Side-chain swaps in a minibinder against a cupin

The target was a cupin from Alphaproteobacteria, possibly a single domain of a larger protein. Its site was a patch of strands, neighboring loops and a short helix, mixing aromatic and aliphatic side chains with polar groups.

Target sequence: MTTKAPHIFRSPNRNEYWLGERIYVRELMNSPDEPDMSLAMCRVPVGVTTQLHSLSILEWYILESGCGLMEIDGQTATMKVGDCVRIKPGQSQRITNKGKIDLIFQSICRPRFTPDTYTNLENEDES

The starting 85-residue minibinder: DKEREAFVRAASEAVRLVDKGDVKALDKLYKEMEKKFKSKEQKKFIKVVRKYLKKRKKGKSASKETKKLHKMRLILFFEFNQALQ

This is the structural model for those sequences.
Amino acid sequence: MTTKAPHIFRSPNRNEYWLGERIYVRELMNSPDEPDMSLAMCRVPVGVTTQLHSLSILEWYILESGCGLMEIDGQTATMKVGDCVRIKPGQSQRITNKGKIDLIFQSICRPRFTPDTYTNLENEDES
Amino acid sequence: DKEREAFVRAASEAVRLVDKGDVKALDKLYKEMEKKFKSKEQKKFIKVVRKYLKKRKKGKSASKETKKLHKMRLILFFEFNQALQ
């Protein structure tokens, strides 16, 4: 159901969920009706490093709270509140919360995120 | 709906316990999930949790099961959010 006011995209689930990427995620908007982008809120607990991975699509982080050590293609830099980082398709990425409070950032993907864009790059396979 | 959401929450907790290495808590959750969730898709996930637990209780590496659970969890999370739209 929609209103005659602006179209408000409401998060389909207000709960955040832990994913194997070692991150809590709540999708804000990820609809096939808006294929060109998706938005999520992400939370990384103190002392946690997210899974090393790559996306086949463009991604931006916008840091909302805390501070993080960003790593892209092996190069690191500190992110502070208000900072943005672009992660190009195929670049490896992980972020570490070395601060004292939860690291909270928005993830913007272009085009929209789907599971098939995600590649786990961690080398712990024991097949 | 409420049953699907309950499974997604349980699957998220299962993966969190895998990542934490808490085999005892995961075993307890597995038993609850096996009793409650009976669909074909749900059983596929629960079967991998059982394999993970078997290996970990024997002191074996369960990295294959961990990777599978991570991928299945991501897909479940995505599909649930899509269905709510």

Nothing was measured in a lab; all structures and binding outcomes here were computed. Binder helix 1 lay against target Y17 and W18, while helix 4 reached from target L19 to P115. Every swap below was in the binder and was made on the working design, meaning the best one up to that point.

For the R9K+H70D+F78W mutant, we'd expect weaker binding than the starting design's. Binder R9 had rested on target Y17, H70 on target G20, and F78 on target T114 and P115. The mutant could not be placed reliably, so there were no new contacts to explain the loss.

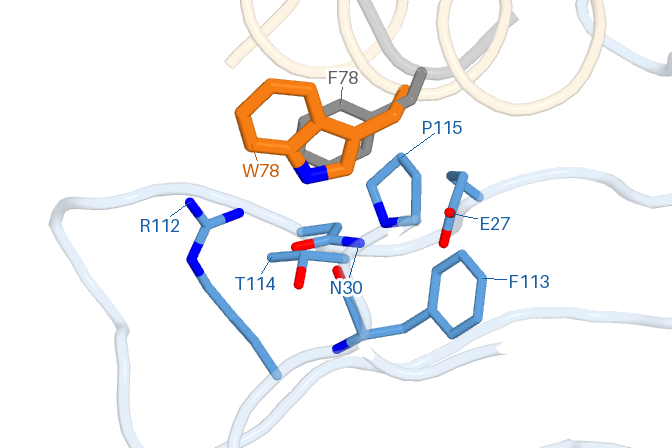
F78W near target R112, T114 and P115, with the old side chain gray, the new one orange and target residues blue. Throughout, dashed lines are the polar contacts of just the one model drawn; some don't hold up in repeat predictions, and the text doesn't count them.

The E5Q+K67L mutant was predicted to be a far weaker binder than the start. Binder E5 had hydrogen-bonded to target N15, and K67 had grazed target N120 and E122. No dependable pose emerged, though these peripheral charges may have helped orient the binder.

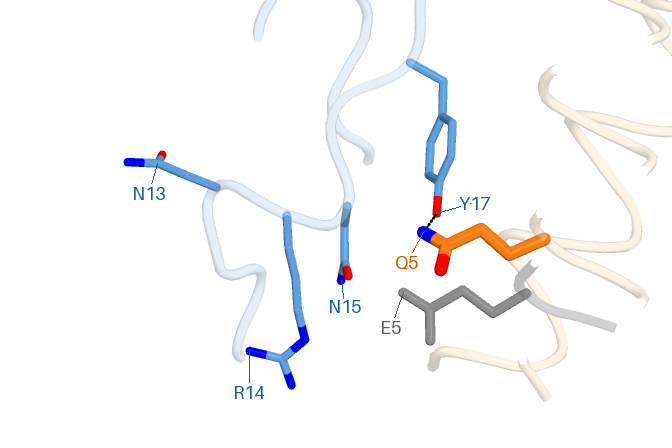
E5Q beside target R14 and N15.

Calculations indicated that K71R+F78Y, both in helix 4, favored complex formation. Binder K71 had lacked a lasting contact, whereas arginine lay against target P115 and hydrogen-bonded to its backbone. Tyrosine kept the old ring's packing on target T114 and P115 and added a hydrogen bond to target R112. Either swap could have helped, and both entered the working design.

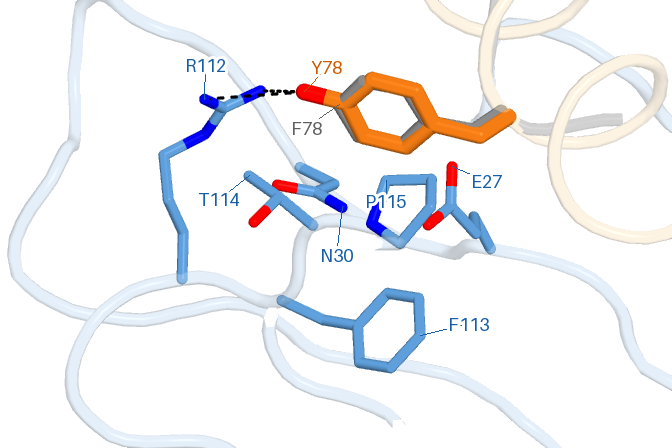
F78Y with target R112, T114 and P115.

Per the model, binding after R9E+H70D+F80Y moved downward from this new working design. Binder position 9 traded a hydrogen bond to target N15 for packing on Y17, binder D70 kept histidine's contacts with target G20 and Q51, and Y80 only skimmed the surface. Elsewhere, binder N81 lost its hydrogen bond to target E27 and binder L84 lost its packing, which may have contributed.

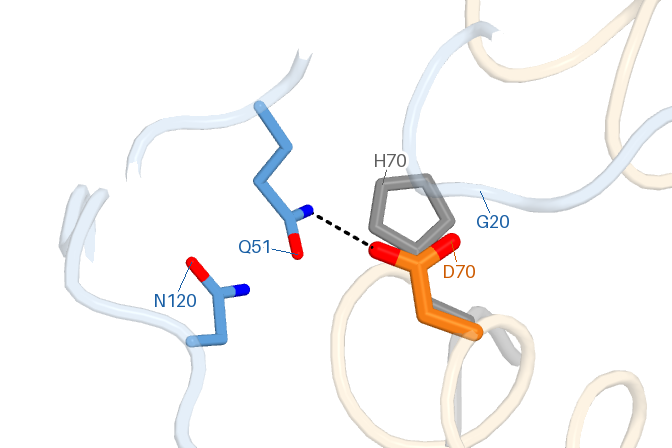
H70D near target G20, Q51 and N120.

The predicted verdict on H70D+F80Y was that binding worsened. Binder D70 stayed on target G20 without the bond to Q51, Y80 settled against target Y17, and binder N81 again lost its hydrogen bond. The pair was therefore unfavorable even without R9E.

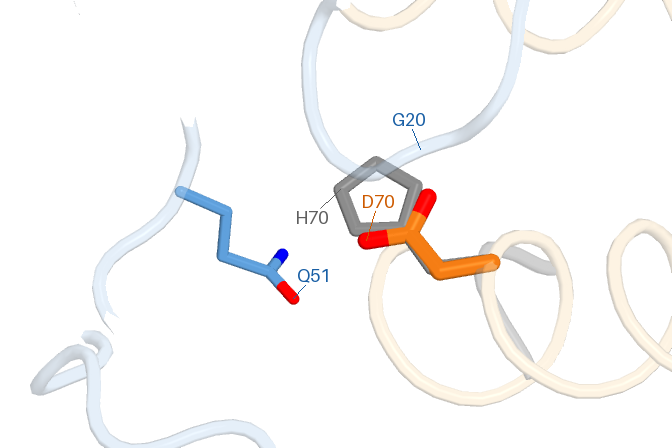
H70D beside target G20 and Q51.

With S12D+R16P, the binder was expected to grip far more loosely than the working design. Binder S12 had touched target Y17 and hydrogen-bonded to the W18 backbone, while binder R16 lay against that tryptophan. No reliable pose was found. Proline plausibly disrupted helix 1, and aspartate may have put a charge in too snug a spot.

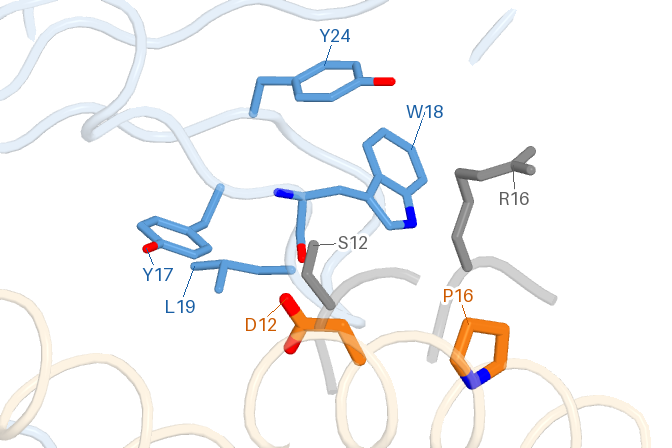
S12D and R16P near target Y17 and W18.

For R9E+D27E+F80Y, we'd expect much weaker binding than the working design's. Binder R9 had bonded to target N15, F80 had been marginal, and D27 in helix 2 had no stable contact. The mutant's placement was uncertain, and those sparse contacts did not explain so large a drop.

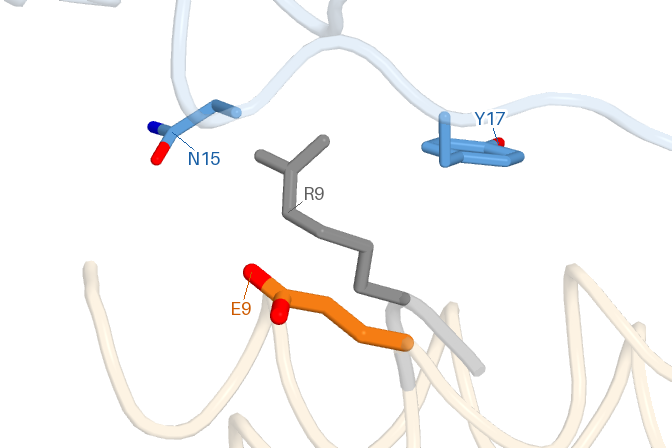
R9E with target N15 and Y17.

The L74Y+Y78N mutant was modelled as a far weaker binder, with no trustworthy pose. Binder L74 had nestled among target F113, P115 and Y118, where tyrosine may have been too bulky. The other swap removed the side chain that had covered target T114 and P115 and bonded to R112.

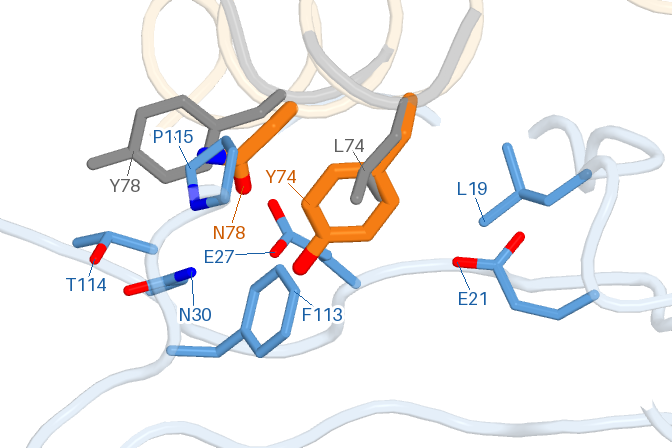
L74Y and Y78N laid onto the earlier design's pose, near target F113, T114 and P115.

Calculations indicated that R9E+S39G+R73N strongly favored complex formation. Binder position 9 moved from target N15 onto Y17, and loop position 39 remained without a steady contact. Binder N73 kept arginine's hydrogen bond to the target W18 backbone but gave up packing on L19, while binder F80 gained contact with target Y17. Shedding two arginines may have suited a site bearing target R14 and R22, but no swap was isolated. All three joined the working design.

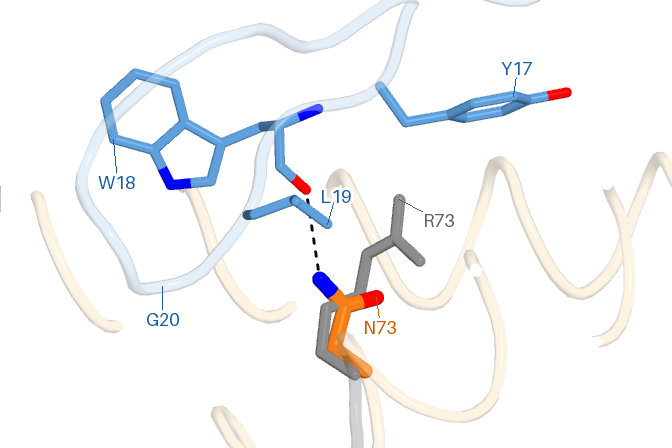
R73N beside target Y17, W18 and L19.

Per the model, binding after E9D+D19P+F77S fell steeply. Binder F77 had spanned target Y17, L19, V25 and E27, of which serine reached only Y17. Binder D9 scarcely met that tyrosine, and P19 lost the hydrogen bond to target W18. Removing a central ring and putting proline in a helix were both likely costs.

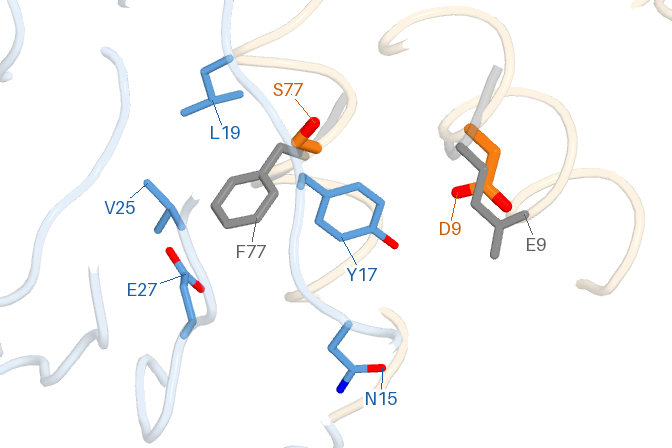
F77S and E9D with target Y17, L19, V25 and E27.

For L74V+F80K+L84F, the computed verdict was much worse binding. The shorter binder V74 held target P115 but lost F113 and Y118, and nearby binder I75 and Y78 lost contacts too. Binder K80 left target Y17 for the P12 backbone, and binder F84 also met that proline. My reading was that gains at the rim could not repay a loosened core.

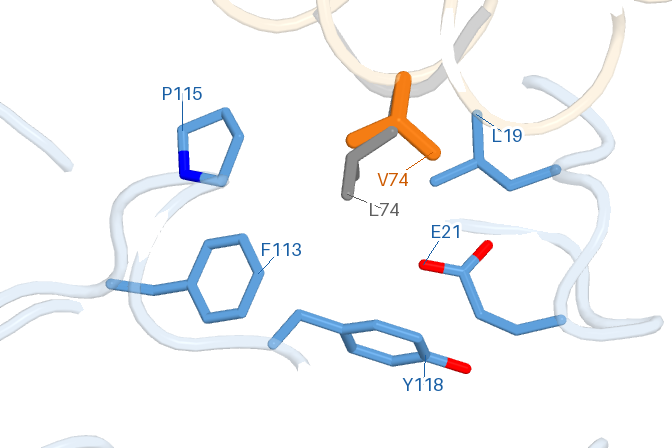
L74V near target F113, P115 and Y118.

Once S12Q+N81S was made, the predicted grip was far looser. Binder Q12 kept serine's contacts and added packing on target W18, while S81 still touched target E27. Binder V15 lost contact with target W18, perhaps displaced by the longer glutamine, but the contacts hardly accounted for the size of the loss.

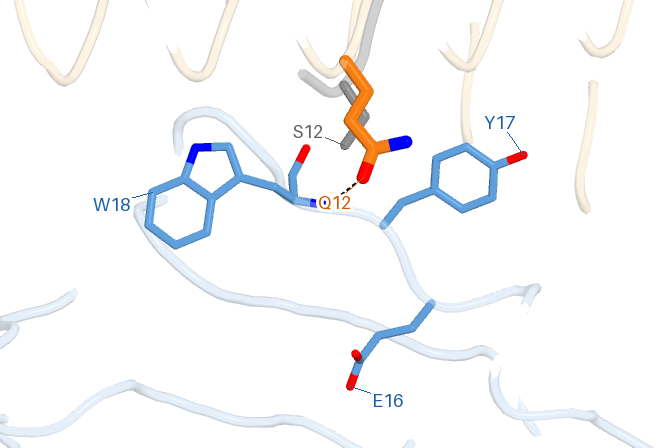
S12Q beside target Y17 and W18.

For R16G+R71G+Q82S, we'd expect binding far below the working design's. Binder G16 nearly let go of target W18, and G71 lost both target P115 and a salt bridge that arginine had by then formed with target D116. Binder S82 still bonded to the target N30 backbone, but neither it nor Y78 bonded to target R112. The glycines may also have destabilized their helices.

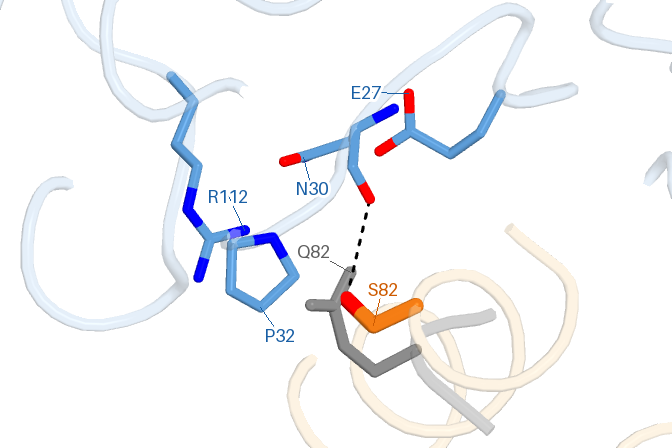
Q82S with target N30 and R112.

The V15A+R71W+L84I mutant came out of the model as a much weaker binder, without a credible pose. Binder V15 had leaned on target W18, while L84 had only brushed target N15. Tryptophan could not replace arginine's charge pairing with target D116, a plausible part of the loss.

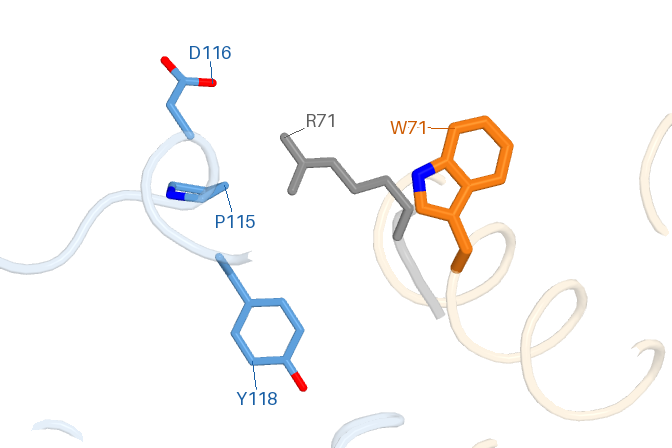
R71W laid onto the earlier design's pose, near target P115, D116 and Y118.

Calculations indicated that R16E+Y78H+L84F disfavored complex formation. Binder E16 kept target W18 and added a hydrogen bond to Y24, and binder F84 reached target P12. Binder H78 retained its packing but lost the bond to target R112. These mixed changes singled out no culprit.

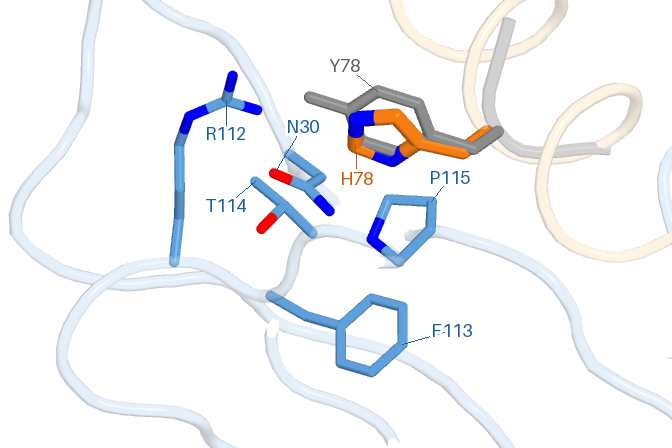
Y78H near target R112, T114 and P115.

Per the model, binding after N73W+Q85W moved neither up nor down appreciably. Binder W73 kept the backbone bond to target W18 and added packing on Y17 and L19. At the binder's tip, W85 spread from target S31 across R10, S11 and L28 through N30. The extra contact brought no clear benefit, so the working design stood.

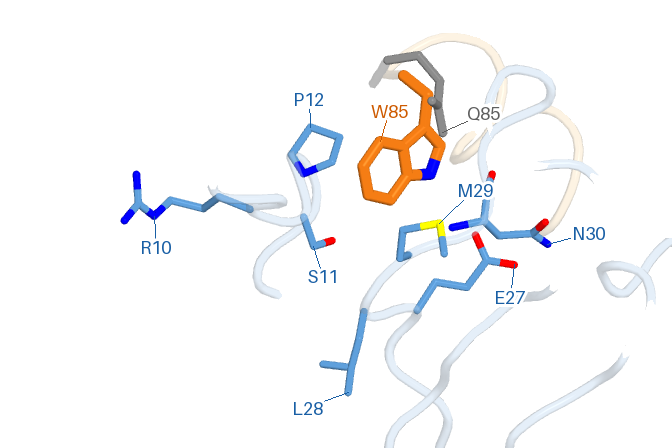
Q85W beside target R10, S11, L28, M29 and N30.

The predicted verdict on E9D+Y78S+N81S was roughly steady binding. Binder D9 and S81 replaced packing with hydrogen bonds to target Y17 and E27, respectively, while binder S78 kept only target P115. Either the new bonds compensated, or the tyrosine mattered less than its contacts suggested. These swaps were not kept.

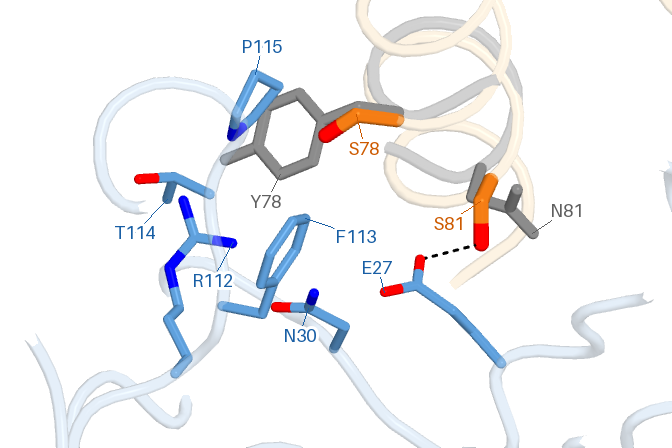
Y78S and N81S with target E27, R112 and P115.

The best design overall carried R9E+S39G+K71R+R73N+F78Y and was predicted to bind far better than the start, with a confidently modelled interface.

Its sequence: DKEREAFVEAASEAVRLVDKGDVKALDKLYKEMEKKFKGKEQKKFIKVVRKYLKKRKKGKSASKETKKLHRMNLILFYEFNQALQ

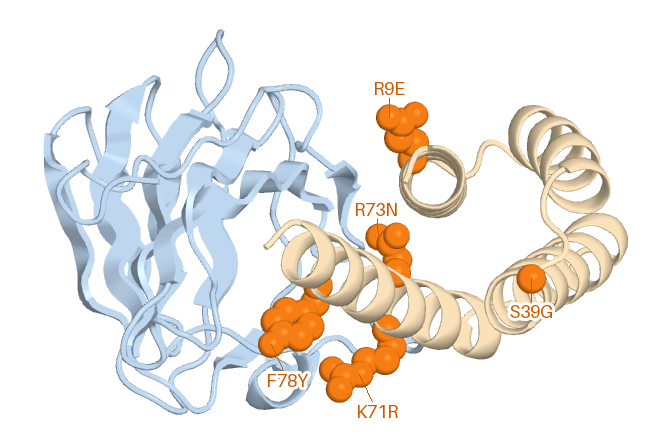
The whole final complex, with the target pale blue, the binder pale orange and side chains differing from the start as orange spheres.

Overall, the predictions favored a hydrophobic center on binder helix 4, with leucine at 74 against target F113, P115 and Y118, and phenylalanine at 77 over target Y17, L19 and V25. Around it they favored polar partners: binder R71 for target P115 and D116, Q82 for target N30 and R112, and a neutral hydrogen-bonding residue at 73 for the target W18 backbone. Tyrosine suited binder position 78, although serine was tolerated in one combination. On helix 1, they favored an acidic residue at 9, a small serine at 12, and V15, R16 and D19 around target W18.

Because swaps came in groups, each preference remained an inference. The predictions argued against proline or glycine in the contacting helices, resizing binder L74, shrinking F77, removing the charge at 71, and the combinations containing H70D or F80Y. Simply adding contact at the rim was not enough.